# Mutating a nanobody against a coral Ma-like protein

The target is the paraneoplastic antigen Ma-like C-terminal domain-containing protein of the coral Paramuricea clavata.

Target sequence: MATSLPEFASFDAENRENIEIRWQRWFMRFENLLIALDIKDKKRKRALLLYYIGESTLNIFETLPETGTEDDYDEACQALNEHFKPRKNTSFEIFKFRKTNQLVDETLDQYHVRLAQKAKYCEFSNLDTEIKAQIELGTNSNGDIDATVRLCSVGDY

Starting nanobody (VHH): EVKLVESGGGLVQPGGSLRLSCAASGGTFRYTPMGWYRQTPGKQRDLVADILFDFYTNYGDSVKGRFTISRDNTKNTVYLQMNSLKPEDTAVYYCARKAVGDTSPGEEAYKYWGQGTQVTVSS

Predicted complex (target, then binder):
């Protein structure tokens, strides 16, 4: 029988919870596998990386810039590591989201779209609930109080 | 949709050569093993060879040194060069591929199979 490569669980990139920590643990286990197999050649390391990461992560990888060529293991790793870093300061993104109020000329549909764009950086557990809550707090129907609070909050921070 | 199409089988004398081809659809095939199995009537399929990308190769013990698996990533095609053929190499040869992300060992991890091509080695 020809010796097959060992079984190794792929990475679930579709689950966004704790993805940076889960990626770091997966990648550490993967590099330990390479050591155990005594694989040092960069072309072989890249091939095994792309074999083991799984379909969801491979689909992401194929969209990333600067992943290198077939000999470039370090570039592939760096591209994946950068992709799975958390967005810069999730608390700050949530703060910016919660300070976002409806603009004077903005329809509710336009406001909803703008909130959704900002919310993608916030990692909310229930995105629809958070957007609906922010619409209730930040619409022009809540008048000058919302505008005043927004200006004061920006000035204090 | 995954599709595998074999060609190149036929009748050949002992000591002869044949080259099998397997055309696969989709670029994701390059990141998971593709391979050749063979089956004689009434017996289980046996691994002949498999290849990951274009350089990680494994061979069944009975074909080492006589058969060579290769891959053309630009054509998404896997080849099996069969030299020094023996009557015991007579079988239906199947192209197979694992699902992306399935790293399980053995035949059962191969989820996609071609229709097969007959190779007959006889005087």
């Amino acid at each position: 029988m020809a010796t097959s490569l060992p079984e190794f669980a792929s990475f679930d990139a579709e689950n966004r919870e704790n993805i940076e920590i889960r990626w770091q643990r997966w990648f550490m286990r993967f590099e330990n596998l390479l050591i155990a197999l005594d694989i040092k050649d960069k072309k072989r390391k890249r091939a095994l990386l792309l074999y083991y990461i799984g379909e969801s992560t491979l689909n992401i990888f194929e969209t990333l810039p600067e992943t290198g060529t077939e000999d470039d293991y370090d570039e592939a790793c760096q591209a994946l590591n950068e992709h799975f870093k958390p967005r810069k300061n999730t608390s700050f993104e949530i703060f910016k989201f919660r300070k976002t109020n409806q603009l004077v000329d903005e329809t509710l549909d336009q406001y909803h779209v703008r909130l959704a764009q900002k919310a993608k950086y916030c990692e909310f557990s229930n995105l629809d609930t958070e957007i609906k809550a922010q619409i209730e707090l930040g619409t022009n129907s809540n008048g000058d109080i919302d505008a005043t609070v927004r200006l004061c909050s920006v000035g204090d921070y | 949709e995954v599709k595998l199409v074999e060609s190149g089988g036929g009748l050949v004398q002992p000591g002869g050569s044949l080259r099998l081809s397997c055309a696969a659809s989709g670029g994701t095939f390059r990141y998971t093993p593709m391979g050749w199995y063979r089956q004689t009537p009434g017996k289980q399929r046996d691994l002949v060879a498999d290849i990951l990308f274009d350089f990680y190769t494994n061979y069944g013990d009975s074909v080492k040194g006589r058969f060579t698996i290769s891959r053309d990533n630009t054509k998404n095609t896997v080849y099996l060069q069969m030299n020094s053929l023996k009557p015991e190499d007579t079988a239906v040869y199947y192209c197979a591929r694992k699902a992306v992300g399935d790293t399980s060992p053995g035949e059962e991890a191969y989820k996609y199979w071609g229709q097969g091509t007959q190779v007959t080695v006889s005087s």

The site combines helices with a loop near the target's N-terminus. Target residues A47, L48, L50 and Y51 form a largely hydrophobic patch, flanked by charged K43, R44 and E55. Numbering is sequential along each chain and follows no antibody scheme.

All structures here are modelled, and all effects on binding are computed from them rather than measured. Each design mutates the baseline, the best sequence so far.

## V100→P

What does proline do at this CDR3 position?

Result: V100→P is predicted to be deleterious and is dropped. Valine rests against target E55, whereas the mutant cannot be placed reliably. Proline may restrict the loop's backbone unfavorably.

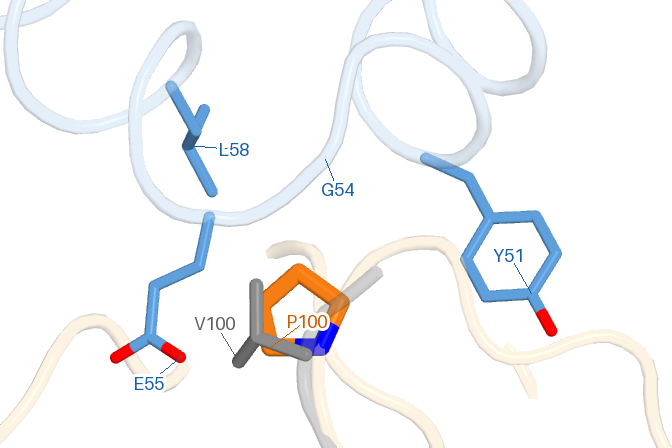
V100→P, with the old side chain in gray, the new one in orange, and target Y51, G54, E55 and L58 in blue. Throughout, dashed lines are the polar contacts of just the one model drawn; some don't hold up in repeat predictions, and the text doesn't count them.

## D54→L and G101→S

How does leucine in CDR2 fare alongside serine in CDR3?

Result: Predicted binding is sharply reduced, so the baseline stands. Binder D54 forms a salt bridge with target K43, which leucine cannot make, while binder G101 only grazes the target. The mutant has no dependable model, and either mutation could be responsible.

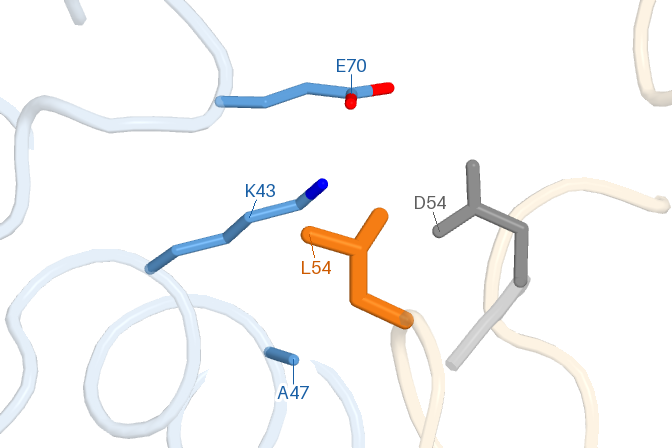
D54→L laid onto the baseline's pose, with target K43, A47 and E70.

## T57→F

What follows when a CDR2 threonine becomes aromatic?

Result: T57→F ranks higher and becomes the baseline. Threonine has no consistent contact, and phenylalanine merely brushes target A2 and T3. Binder F53, however, now packs against target K43, so the benefit may come indirectly, through the way CDR2 sits.

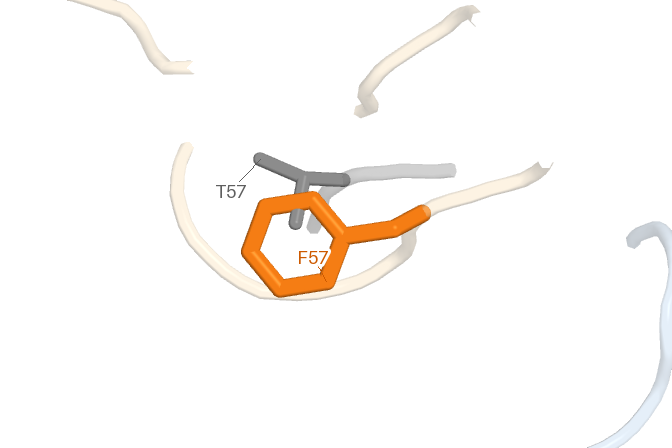
T57→F, with no target residue near enough to draw.

## F55→G and S104→G

What happens with a new glycine in both CDR2 and CDR3?

Result: The predicted effect is strongly negative, and neither is kept. Binder F55 lies against target R44 and A47, while binder S104 skims target E7. The mutant finds no reliable placement. Lost packing or looser loops could each contribute.

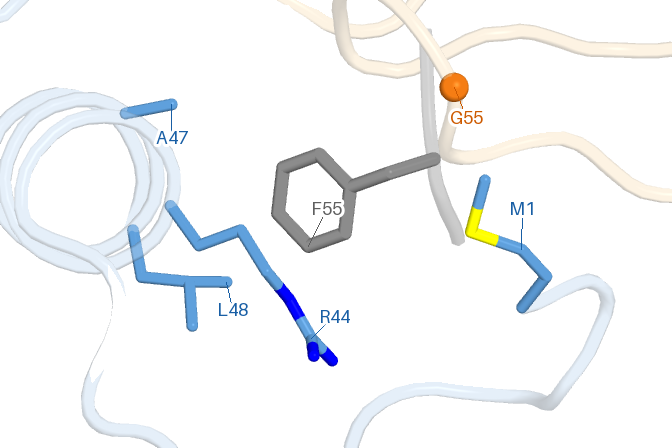
F55→G beside target M1, R44, A47 and L48.

## V100→I

Does one extra carbon in CDR3 matter?

Result: V100→I ranks lower and is set aside. Isoleucine keeps valine's contact with target E55 and adds target G54, but binder K98 loses its hydrogen bond to target Y51. The larger side chain may shift this baseline's CDR3 unfavorably.

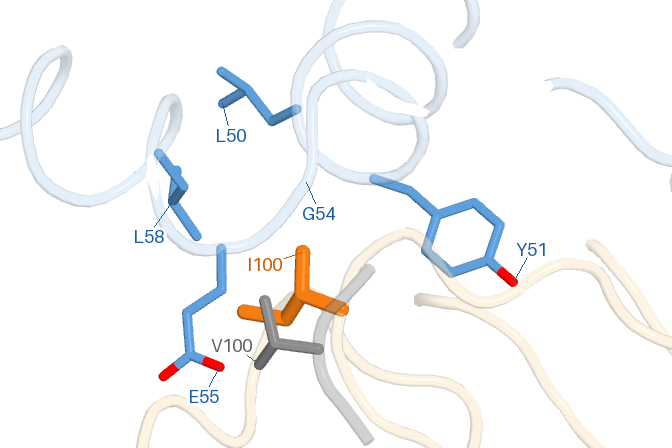
V100→I among target L50, Y51, G54, E55 and L58.

## F53→L and D54→F

How does CDR2 respond when its ring moves one position along?

Result: The pair is predicted to diminish binding greatly and is discarded. In the baseline, binder F53 packs against target K43 and A47, while binder D54 hardly reaches K43. Losing a ring at one position or an acid at the other could matter, but there is no trustworthy pose to distinguish them.

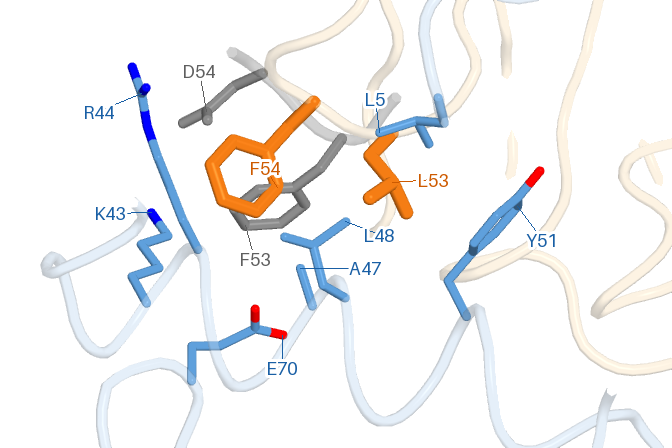
F53→L and D54→F, with target residues including K43, R44 and A47.

## F55→E and Y56→L

What if two CDR2 aromatics become glutamate and leucine?

Result: This design ranks far lower, leaving the baseline in place. Binder F55 contacts target R44 and A47. Binder Y56 lies against target S4 and L5 and hydrogen-bonds to the S4 backbone, which a leucine side chain cannot do. The mutant's placement is uncertain, and the two effects cannot be separated.

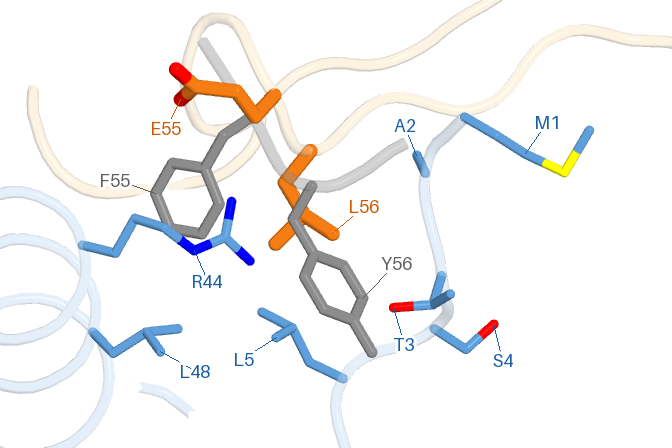
F55→E and Y56→L, with target residues including S4, L5, R44 and L48.

## T28→F and L52→F

What comes of adding phenylalanines to CDR1 and CDR2?

Result: Predicted binding is improved, and both are carried forward. Binder T28 has no stable contact, whereas F28 reaches target L50, L58, F61 and E62. Binder F52 keeps leucine's contacts with target L5 and Y51 and adds A47 and L48.

Elsewhere, binder F53 and D54 engage target R44, the latter through a salt bridge, and binder F55 reaches target I39. Binder K98 loses its hydrogen bond to target Y51. Covering more hydrophobic surface plausibly helps, though neither ring can claim the credit alone.

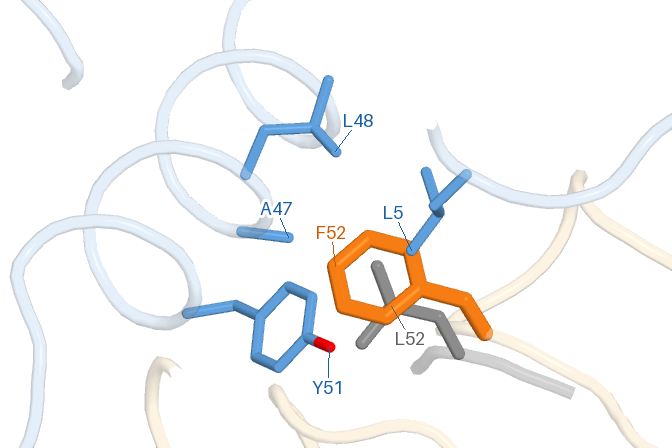
L52→F among target L5, A47, L48 and Y51.

## T32→S and P33→V

How do serine and valine perform side by side in CDR1?

Result: Together they are predicted to be beneficial and join the baseline. Both original residues touch target Y51; afterwards, only binder V33 does. In CDR3, A99 and G101 gain backbone hydrogen bonds to target Y51 and S10 respectively, and T103 trades target Y51 for P6. The pair may let CDR3 settle differently around the target's tyrosine.

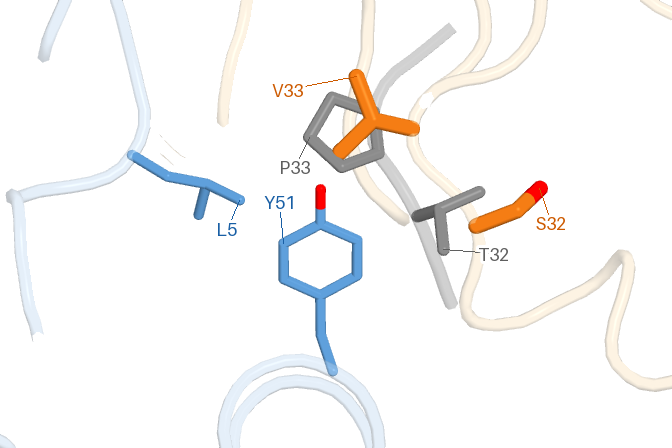
T32→S and P33→V beside target L5 and Y51.

## F52→V

What does a compact, branched side chain do here in CDR2?

Result: F52→V has a negative predicted effect, so phenylalanine stays. Valine retains target L5 but loses A47, L48 and Y51. Binder F53 shifts toward target L48 and Y51, and binder D54 loses its salt bridge to target R44. Valine seems too small to fill this space.

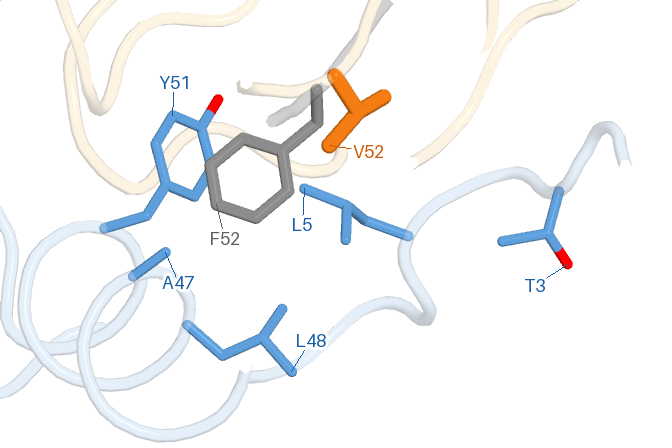
F52→V with target T3, L5, A47, L48 and Y51.

## Y56→P

How does CDR2 take to proline in place of tyrosine?

Result: Y56→P is predicted to be highly deleterious and is rejected. Tyrosine leans on target L5, while proline makes no lasting contact. Binder F53 and D54 also lose their interactions with target R44, and binder F55 loses target I39, suggesting that the wider loop is disturbed.

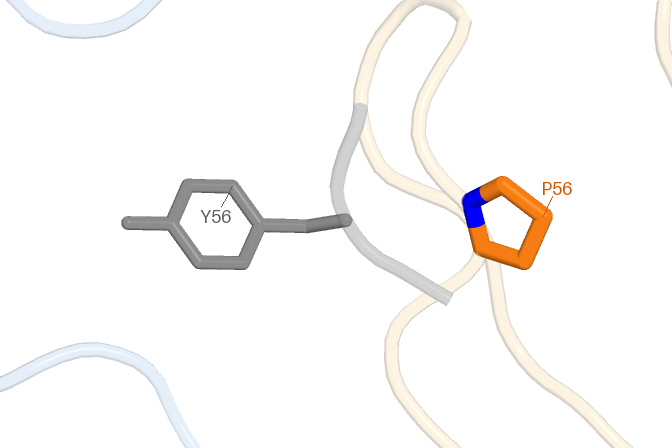
Y56→P, with the old binder laid onto the new pose and no target residue near enough to draw.

## R30→N and F55→E

What if CDR1 loses a positive charge and CDR2 gains a negative one?

Result: Predicted binding falls steeply, and the baseline holds. Binder R30 forms a salt bridge with target E70, and binder F55 nestles against target I39, R44 and L48. The mutant yields no convincing pose. Asparagine cannot form that bridge, and glutamate probably suits the partly hydrophobic patch poorly.

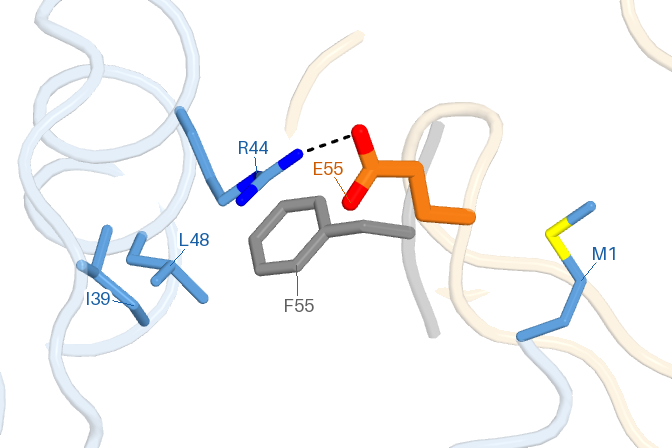
F55→E near target M1, I39, R44 and L48.

## Y31→W and D102→N

What do a larger CDR1 ring and a CDR3 amide bring?

Result: The design ranks lower and is not retained. Tryptophan preserves tyrosine's packing against target A47 and L50 but lacks its hydrogen bond to target R46. Binder N102 keeps aspartate's backbone hydrogen bond to target Y51, while binder A99 and G101 lose theirs to target Y51 and S10. These losses may explain the decline, whichever mutation causes them.

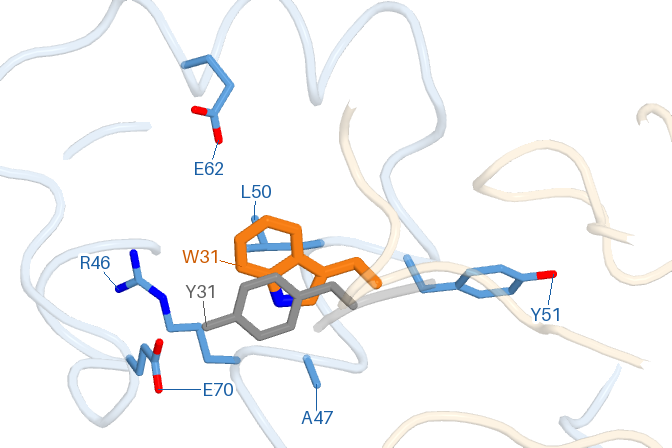
Y31→W with target residues including R46, A47, L50 and Y51.

## R30→A

What happens when the CDR1 arginine alone is trimmed?

Result: R30→A is predicted to be roughly neutral, and the baseline keeps arginine. Alanine gives up the salt bridge to target E70, which therefore seems dispensable. This points to F55→E as the likelier cause of the earlier drop with R30→N, although alanine is not asparagine.

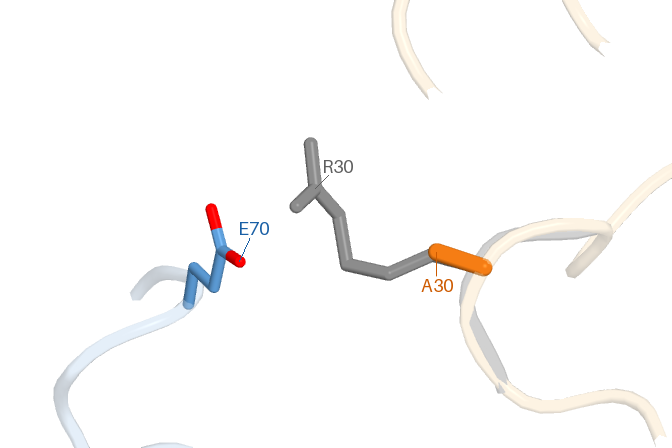
R30→A beside target E70.

## F55→G

What does removing this CDR2 side chain do by itself?

Result: F55→G is predicted to diminish binding severely and is not adopted. Contacts with target I39, R44 and L48 vanish at this position, and binder F52 loses target A47 and L48. The ring appears both to pack directly and to support its neighbors.

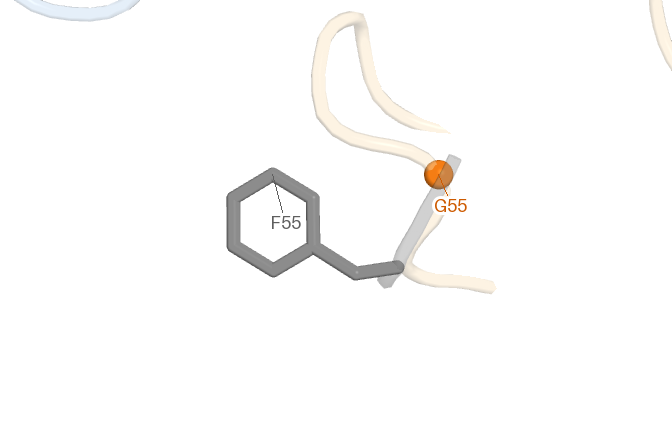
F55→G, with the old binder laid onto the new pose and no target residue within drawing range.

## V100→I

How does isoleucine fare in CDR3 on the present baseline?

Result: V100→I is now predicted to boost binding and is kept. Valine and isoleucine both contact target Y51, G54, E55 and L58, and binder K111 loses a salt bridge to target E55, so the contacts do not explain the gain. The same mutation ranks lower before the changes at binder positions 28, 32, 33 and 52, which suggests that its fit depends on its surroundings.

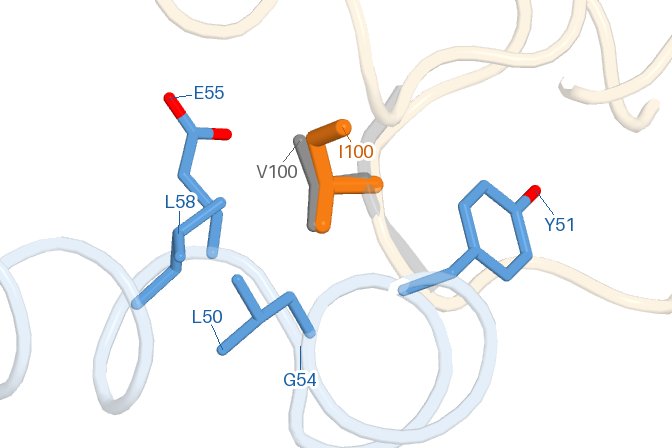
V100→I beside target L50, Y51, G54, E55 and L58.

## The final design

The best design carries T28→F, T32→S, P33→V, L52→F, T57→F and V100→I. It ranks far higher than the start, and its interface is predicted with confidence.

Final sequence: EVKLVESGGGLVQPGGSLRLSCAASGGFFRYSVMGWYRQTPGKQRDLVADIFFDFYFNYGDSVKGRFTISRDNTKNTVYLQMNSLKPEDTAVYYCARKAIGDTSPGEEAYKYWGQGTQVTVSS

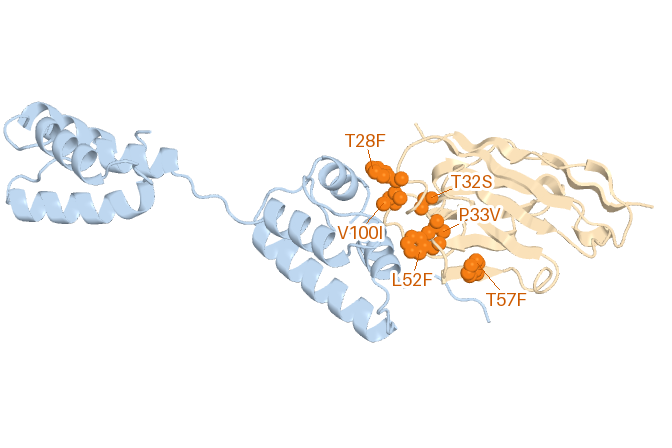
The final complex, with the target in pale blue, the binder in pale orange and the mutated side chains as orange spheres.

## What this target wants

The predictions favor an aromatic CDR2. Binder F52 covers target L5, A47, L48 and Y51, binder F55 meets target I39, R44 and L48, and binder Y56 rests on target L5. Binder F53 and D54 supply a ring and an acid beside target R44, while binder F57 seems to help indirectly.

In CDR1, the favored design sets aromatic F28 and Y31 against the target's helices. It surrounds target Y51 with branched, hydrophobic V33 and I100 and with hydrogen bonds from the CDR3 backbone, though the preference for isoleucine depends on context. The salt bridge from binder R30 appears optional.

The predictions argue against shrinking binder F52, stripping the ring from F55, or placing proline at binder positions 56 and 100. Glutamate at 55 and hydrophobic residues at 54 also look unfavorable, but that evidence comes only from paired mutations.